Nanobody design against a Microbacteriaceae polyketide cyclase / dehydrase family protein

The target is a Microbacteriaceae protein, or one domain of it, from the polyketide cyclase / dehydrase and lipid transport family. Its site combines a largely hydrophobic helical stretch with neighboring strands and charged loops.

Target sequence: MEYVRSINVAGPIDQVASLYVDMALWPEWQPELLSVEVLEGAPPATGGRSRLTYRRGRGTMVMTESISLSDLPGTWNAVYEAPGIHNICDTRFVAVDAHTTLVEQRNVFRLSGMMRIVGVLFRNAFPHETQKSLRIYKGFVEKRLGTTP

Starting nanobody (VHH): QVQLVESGGGLVQAGGSLRLSCAASGSISGIQLSGWYRQAPGKQRELVAAINSGGRTEYADSVKGRFTISRGNAKNTVYLQMNSLSVEDTAVYYCAAYEVYSGGTIPPYPGDSYWGQGTQVTVSS

Predicted starting complex, target first:
Amino acid sequence: MEYVRSINVAGPIDQVASLYVDMALWPEWQPELLSVEVLEGAPPATGGRSRLTYRRGRGTMVMTESISLSDLPGTWNAVYEAPGIHNICDTRFVAVDAHTTLVEQRNVFRLSGMMRIVGVLFRNAFPHETQKSLRIYKGFVEKRLGTTP
Amino acid sequence: QVQLVESGGGLVQAGGSLRLSCAASGSISGIQLSGWYRQAPGKQRELVAAINSGGRTEYADSVKGRFTISRGNAKNTVYLQMNSLSVEDTAVYYCAAYEVYSGGTIPPYPGDSYWGQGTQVTVSS
């Protein structure tokens, strides 16, 4: 499964990109995120790896993030892994002008076991949740920068 | 809490049919995905068929065209109609139900799962 979603964020590219990759700020716009634990390297740099724990219903979901390419402010590519999930998430930042940044995400999901069934039966939810996540991120950045259009 | 009870298993001749039922009770409003799994002796448990809350279905290749998963009108019962049975279909069949969570910044993911105790299906030649 592969798709691309994007959103315009009112802010300069350097500030938009730095807020995206700042792990200390992730709980402010990722409400299900319970913890981030660095496993290797120095995220957000290339080769950084982290364990992410999310609330899911009454339990938790654990994902491993591996940063495959960090070339900020323009590119931040990561791989997310959990049981039955391999997700390539390539994030690109493009200055539309000095005050507006396009944030674009390409997602590839390779799903196995139970997640293959979830992927088939809930396929429309994946791009929808990505767009919703981008909208939440946009709101966070614009509020923090005071740039709401 | 969700409780699942399977019924409808038994002994059947090859080429015959059986209909399995899975009755769910308890707090079932959070269930977004239901399915049937089977496990033959010495083999791993495998998916047979699944159905989501919207009525979309998925089948294992080995049962496609022979088995049909459906829900009852009250939506507390899931059925598996098994036609053209062969000895390779002999297994314990388990009903499963899943909460599936979506929203926030992560993809749809199964949460809590609930399992029945299983019902034996034996196909004789």
């Amino acid at each position: 499964m592969e798709y691309v979603r994007s959103i315009n964020v009112a802010g300069p590219i350097d500030q938009v990109a730095s807020l995206y990759v700042d792990m200390a700020l992730w709980p402010e716009w990722q409400p299900e995120l319970l913890s981030v634990e660095v496993l290797e390297g120095a995220p957000p740099a290339t080769g950084g790896r982290s364990r992410l724990t999310y609330r899911r219903g009454r339990g938790t979901m654990v994902m491993t993030e591996s940063i495959s390419l960090s070339d900020l402010p323009g590119t931040w590519n990561a791989v997310y892994e959990a049981p039955g999930i391999h997700n390539i998430c390539d994030t690109r930042f493009v200055a539309v002008d000095a005050h507006t940044t396009l944030v674009e995400q390409r997602n590839v999901f390779r799903l196995s076991g139970m997640m293959r069934i979830v992927g088939v039966l809930f396929r429309n939810a994946f791009p929808h949740e990505t767009q919703k996540s981008l909208r939440i991120y946009k709101g966070f950045v614009e509020k923090r920068l005071g740039t709401t259009p | 809490q969700v409780q699942l009870v399977e019924s409808g298993g038994g002994l059947v001749q090859a080429g015959g049919s059986l209909r399995l039922s899975c009755a769910a009770s308890g707090s079932i409003s959070g269930i977004q995905l239901s399915g049937w799994y089977r496990q033959a002796p010495g083999k791993q448990r495998e998916l047979v068929a699944a159905i989501n809350s919207g009525g979309r279905t998925e089948y294992a290749d080995s049962v496609k065209g022979r088995f049909t998963i459906s829900r009852g009108n009250a939506k507390n019962t899931v059925y598996l109609q098994m036609n053209s049975l062969s000895v390779e279909d002999t297994a314990v069949y388990y009903c499963a139900a899943y909460e599936v969570y979506s929203g926030g910044t992560i993809p749809p993911y199964p949460g809590d799962s609930y399992w029945g105790q299983g019902t034996q299906v034996t196909v004789s030649s």

Every structure and effect described here is predicted, and none is measured. Numbering is sequential along each chain and follows no antibody scheme. Substitutions are made in the best binder so far, called the parent.

1. N52L/G103L changes N52 in CDR2, which hydrogen-bonds to the target's L121 backbone and touches its F122, and G103 in CDR3, which grazes target E32 and E129. The pair makes for a much worse predicted binder. No reliable pose emerges, so contacts cannot explain why.

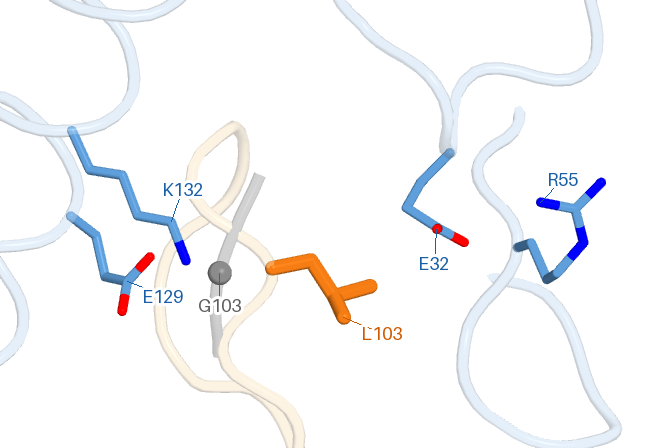
G103L, with the old residue gray, the new one orange, and target E32, R55, E129 and K132 blue. Only one of the repeated predictions is pictured each time, with dashes for its possible hydrogen bonds; the text follows the consensus of the predictions, so the two can differ.

2. Q32W/G103K replaces the same glycine along with Q32 in CDR1, which rests on target F122. Carrying both, the binder is predicted to be weaker than the parent. Its placement is uncertain, and either larger side chain may crowd the site.

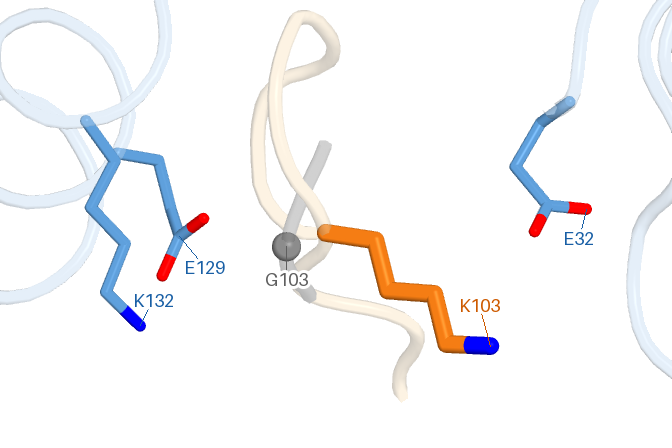
G103K with target E32, E129 and K132.

3. P107R replaces a CDR3 proline lying against target F109 and F126. The modelled association is disfavored relative to the parent. There is no dependable pose, but a long, charged side chain probably suits this aromatic patch poorly.

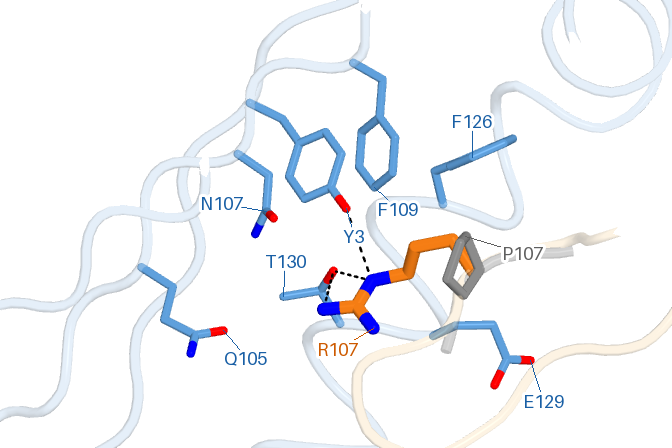
P107R with target F109, F126 and E129.

4. P107E/P110R changes that proline and P110, which contacts target M115 and V118. The variant loses a great deal of predicted affinity. It cannot be placed reliably, perhaps because charges are costly to bury against nonpolar residues.

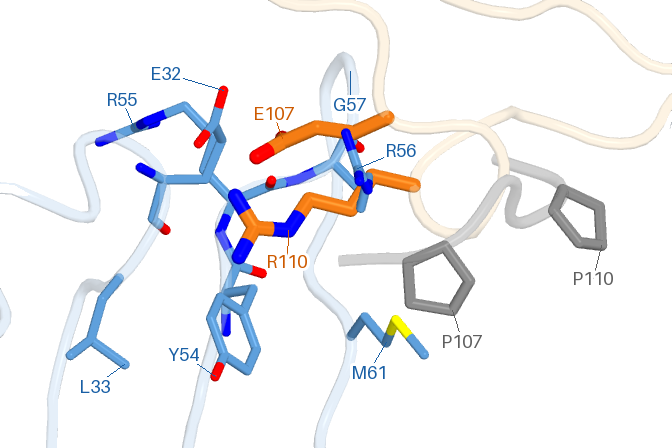
P107E/P110R laid onto the parent's pose, with target E32, Y54, R56 and M61.

5. Y109T shortens a CDR3 residue touching target M61, I85 and M115. It appears favorable to predicted binding and is carried forward. Threonine still reaches both methionines but leaves I85, so a compact side chain may fit more easily here.

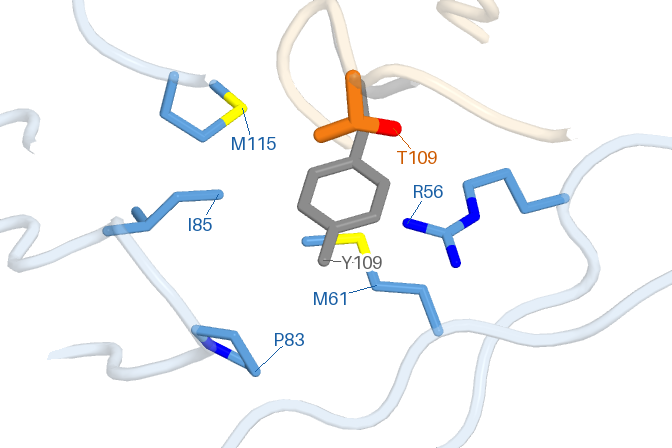
Y109T with target M61, I85 and M115.

6. E58L/T105S changes E58 in CDR2, which salt-bridges target R116 and touches its L121, and T105, which contacts target Q30. The pair is a predicted gain for binding and joins the parent. L58 lies against target I117 and L121, while S105 meets target Q30 and Y54. Hydrophobic packing may outweigh the salt bridge, though neither substitution is tested alone.

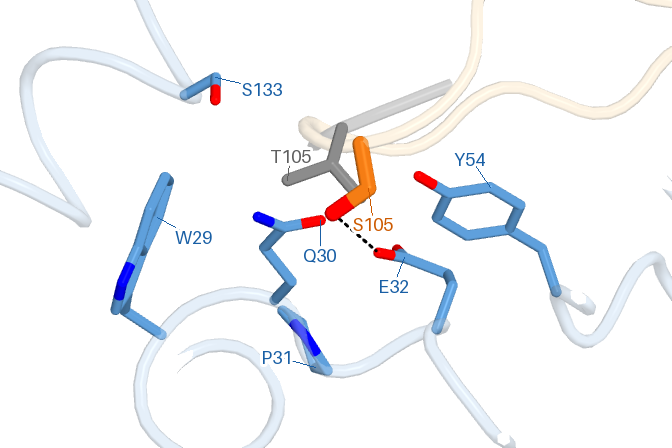
T105S with target Q30, Y54 and S133.

7. S105P/T109Y replaces the new serine and the threonine that touches target M61 and M115. This makes for a worse predicted binder. P105 keeps the serine's partners, and Y109 regains target I85 and hydrogen-bonds to the target's P83 backbone, but binder L33 leaves target F122. The restored bulk or proline's rigidity may strain the loop.

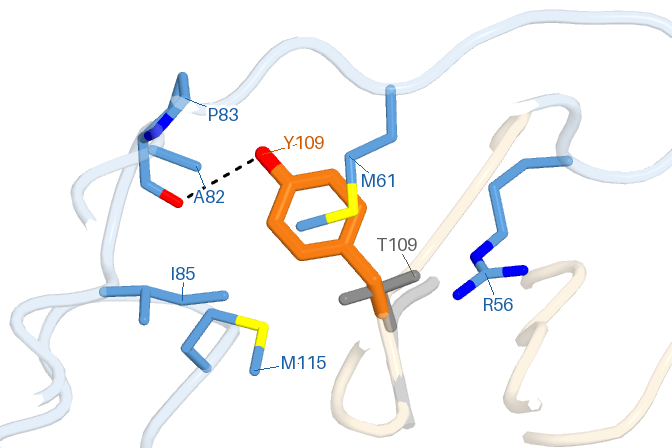
T109Y with target M61, P83, I85 and M115.

8. S53T/S102T alters S53, which has no lasting target contact, and S102, which hydrogen-bonds to target E129. The variant is expected to bind much like the parent, which stays. T53 remains free, and T102 moves to target F122. Other changes may cancel, as binder S105 gains a backbone bond to target E129 while binder L58 leaves target L121.

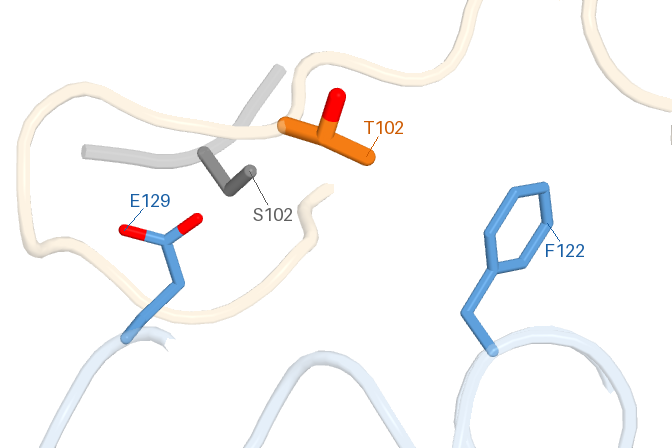
S102T with target F122 and E129.

9. V100Y/P110Y replaces V100, which rests on target F122, and P110, which now touches target M114 and M115 and bonds through its backbone to target R56. The computed association is strongly disfavored. The pose shifts, with Y100 hydrogen-bonding to target E129 and Y110 reaching target M61, M63, I85 and F109. The rings probably need more room than the original pose allows.

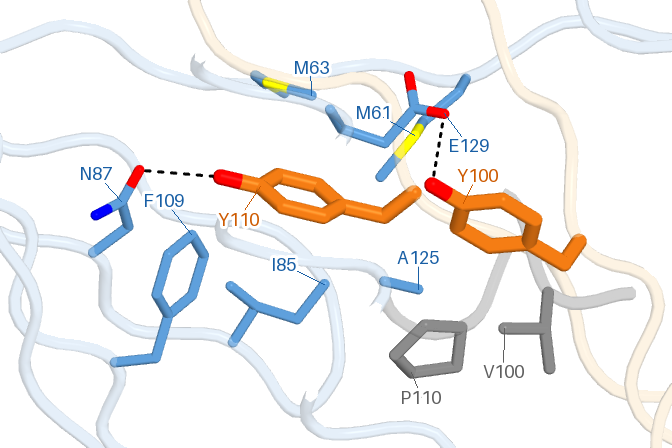
V100Y/P110Y with target M61, I85, F109 and E129, the parent laid onto the new pose.

10. Y101Q/G103K changes Y101, which lies on target R56 and G57, and the glycine near target E32 and E129. The pair seems unfavorable to modelled binding. Q101 hydrogen-bonds to the tyrosine's former partners, and K103 touches target E32 without a salt bridge. These contacts may not repay the loss of ring packing or glycine flexibility.

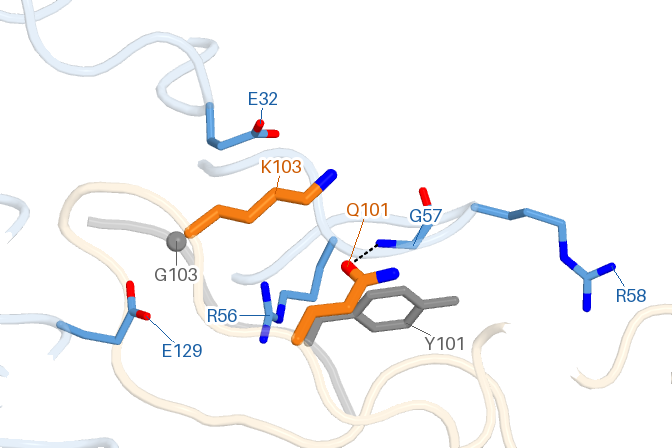
Y101Q/G103K with target E32, R56, G57 and E129.

11. N52G removes the side chain bonded to the target's L121 backbone. It is predicted to be binding-neutral and is not kept. G52 only grazes the target, but binder R56 gains a hydrogen bond to target N124, which may help compensate.

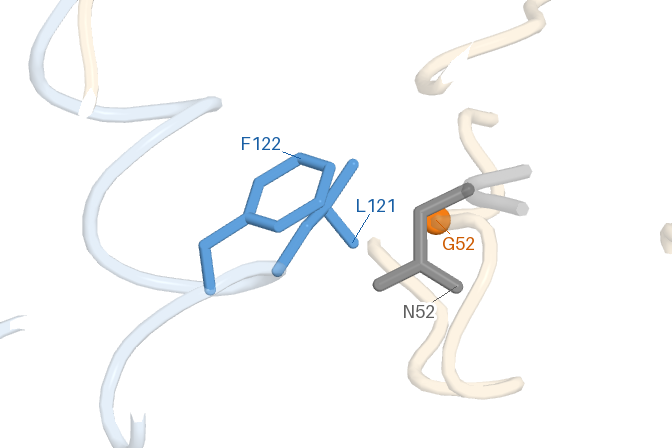
N52G with target L121 and F122.

12. Q32G/I106L changes Q32, on target F122, and I106, on target Y54, R56 and M61. The pair makes for a better predicted binder, which becomes the parent. G32 hardly reaches the target, L106 trades target M61 for E32, and the backbones of binder Y101 and G103 gain hydrogen bonds to target R56. CDR3 may sit better, through either substitution or both.

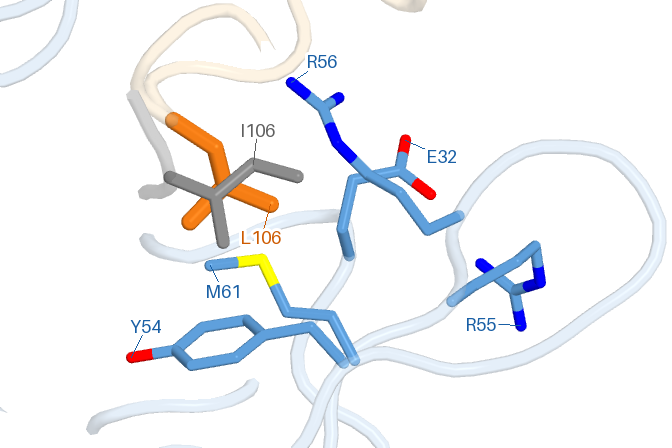
I106L with target E32, Y54, R56 and M61.

13. I28T/S34T alters CDR1 residues with no steady target partner. Predicted binding is about the same, and the parent stays. Neither threonine engages the target, which likely explains the indifference.

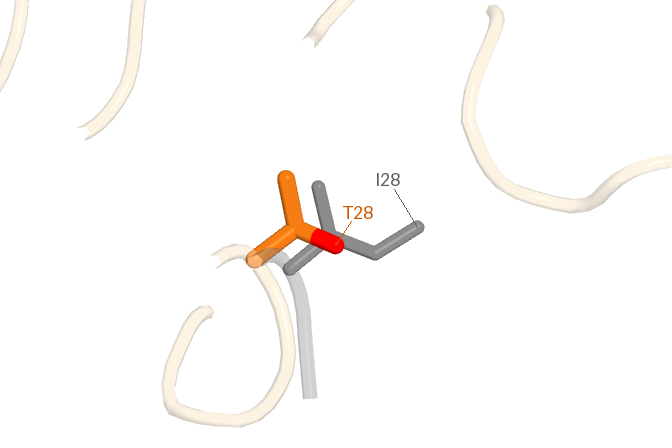
I28T, with no target residue near enough to draw.

14. R56I/V100F changes binder R56, which touches target L121 and the like-charged R123, and V100, on target F122. The modelled association is heavily disfavored. I56 keeps only target L121, F100 adds target V118, and binder P108 loses target F122. The new ring may displace that proline, outweighing any relief of repulsion, though lost arginine packing could also matter.

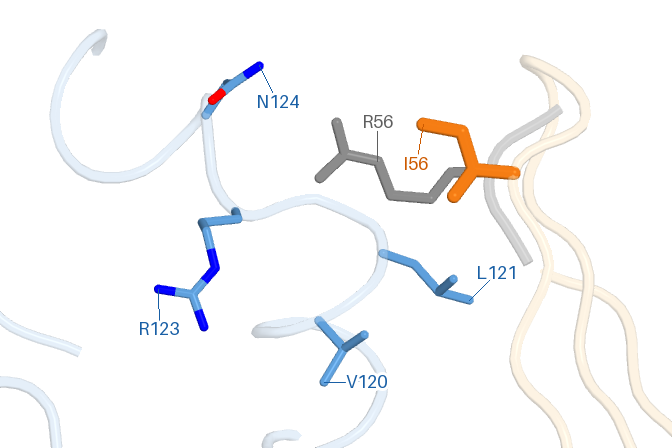
Binder R56I with target V120, L121, R123 and N124.

15. S102W/P107E replaces S102, now only lightly in contact, and P107, which lies on target F109 and F126 and bonds through its backbone to target R56. The variant's predicted affinity falls sharply. W102 spreads over target F122, A125, F126 and E129, but E107 scarcely meets the aromatic patch. A carboxylate probably fits poorly there, and the tryptophan may also disturb the loop.

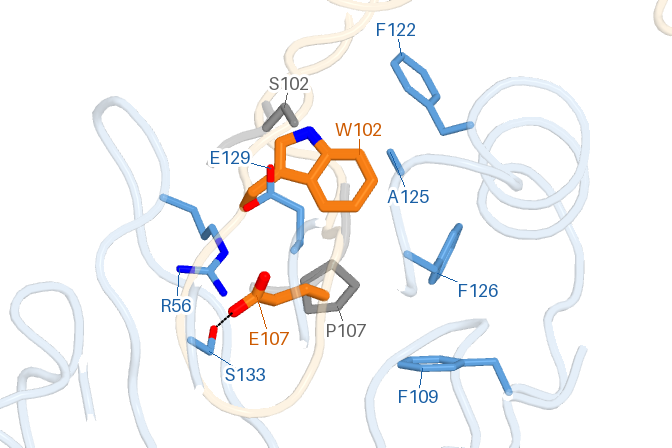
S102W/P107E with target F109, F122, F126 and E129.

16. P107N/D112N changes the same proline and D112, which salt-bridges target R58. The pair seems inconsequential for predicted binding and is not kept. N107 retains target F109 and F126, suggesting that a small neutral residue can serve. Binder positions 99 and 112 both lose their salt bridges to target R58, with no evident net cost.

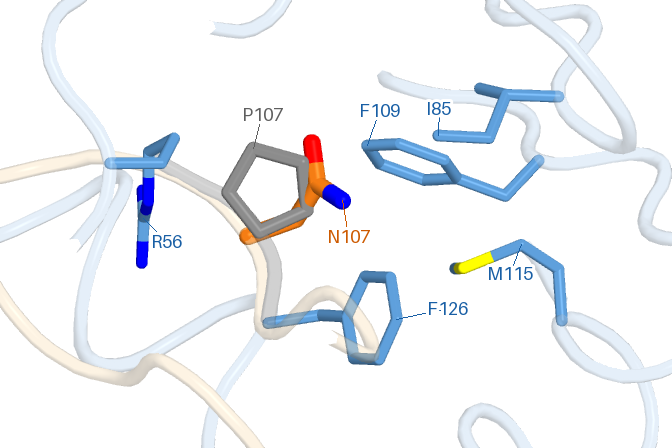
P107N with target R56, F109 and F126.

17. N52D/D112Q alters the asparagine bonded to the target's L121 backbone and the aspartate paired with target R58. It is a large predicted loss for binding, with no trustworthy pose. Since neutralizing D112 is tolerated in variant 16, the likelier cause is D52, which would put a charge beside target L121 and F122.

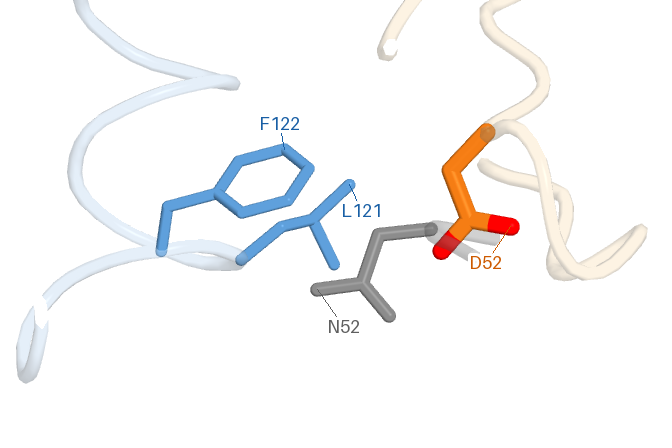
N52D with target L121 and F122.

18. G103Q/L106Y replaces G103, whose backbone bonds to target R56 and E129, and L106, on target E32, Y54 and R56. This makes for a worse predicted binder. Q103 loses those bonds, Y106 turns to target F109, and binder Y101 and S105 also lose backbone bonds. The added bulk probably unseats the loop.

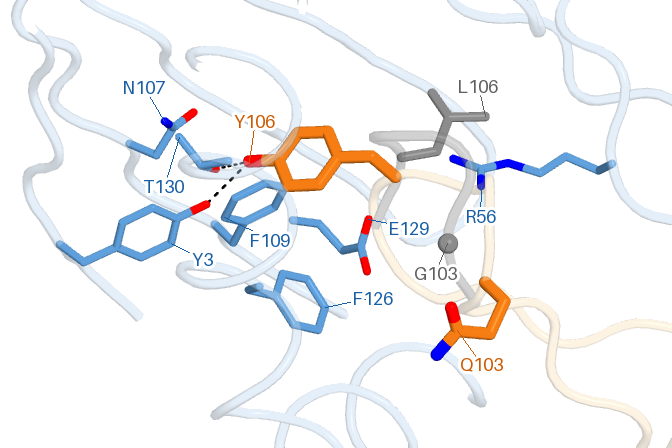
G103Q/L106Y with target R56, F109, F126 and E129.

The best design is variant 12, which carries Q32G/E58L/T105S/I106L/Y109T. It has a confidently modelled interface and is predicted to bind far better than the start.

Final sequence: QVQLVESGGGLVQAGGSLRLSCAASGSISGIGLSGWYRQAPGKQRELVAAINSGGRTLYADSVKGRFTISRGNAKNTVYLQMNSLSVEDTAVYYCAAYEVYSGGSLPPTPGDSYWGQGTQVTVSS

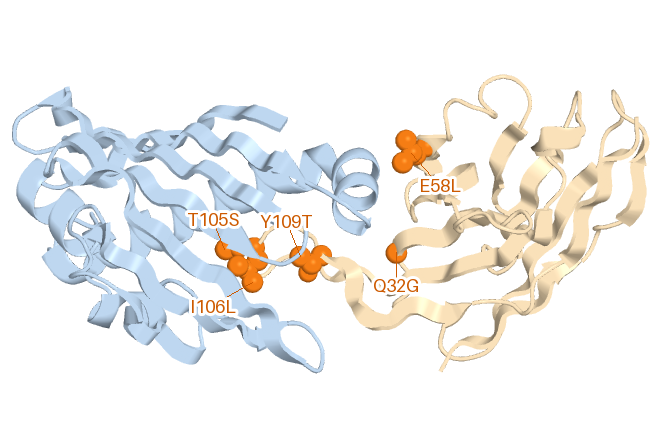
The final complex, with the target pale blue, the binder pale orange and side chains that differ from the start as orange spheres.

The predictions favor nonpolar cover for the target's helical stretch from M114 to F126, supplied by binder L33, L47, L58, V100, P108 and P110. They also favor a CDR3 whose backbone can hydrogen-bond to target R56 and E129, with glycine at 103, serine at 105 and leucine at 106. Binder position 107 suits a compact neutral residue against target F109 and F126, and 109 does better with threonine than tyrosine, the only gain traced to a single substitution.

On the binder, the predictions disfavor charge at 107 and, judging from paired substitutions, leucine or aspartate at 52, aromatic rings at 100, and large side chains at 103 or 110. A close fit appears to count for more than added bulk or the salt bridges to target R58 and R116.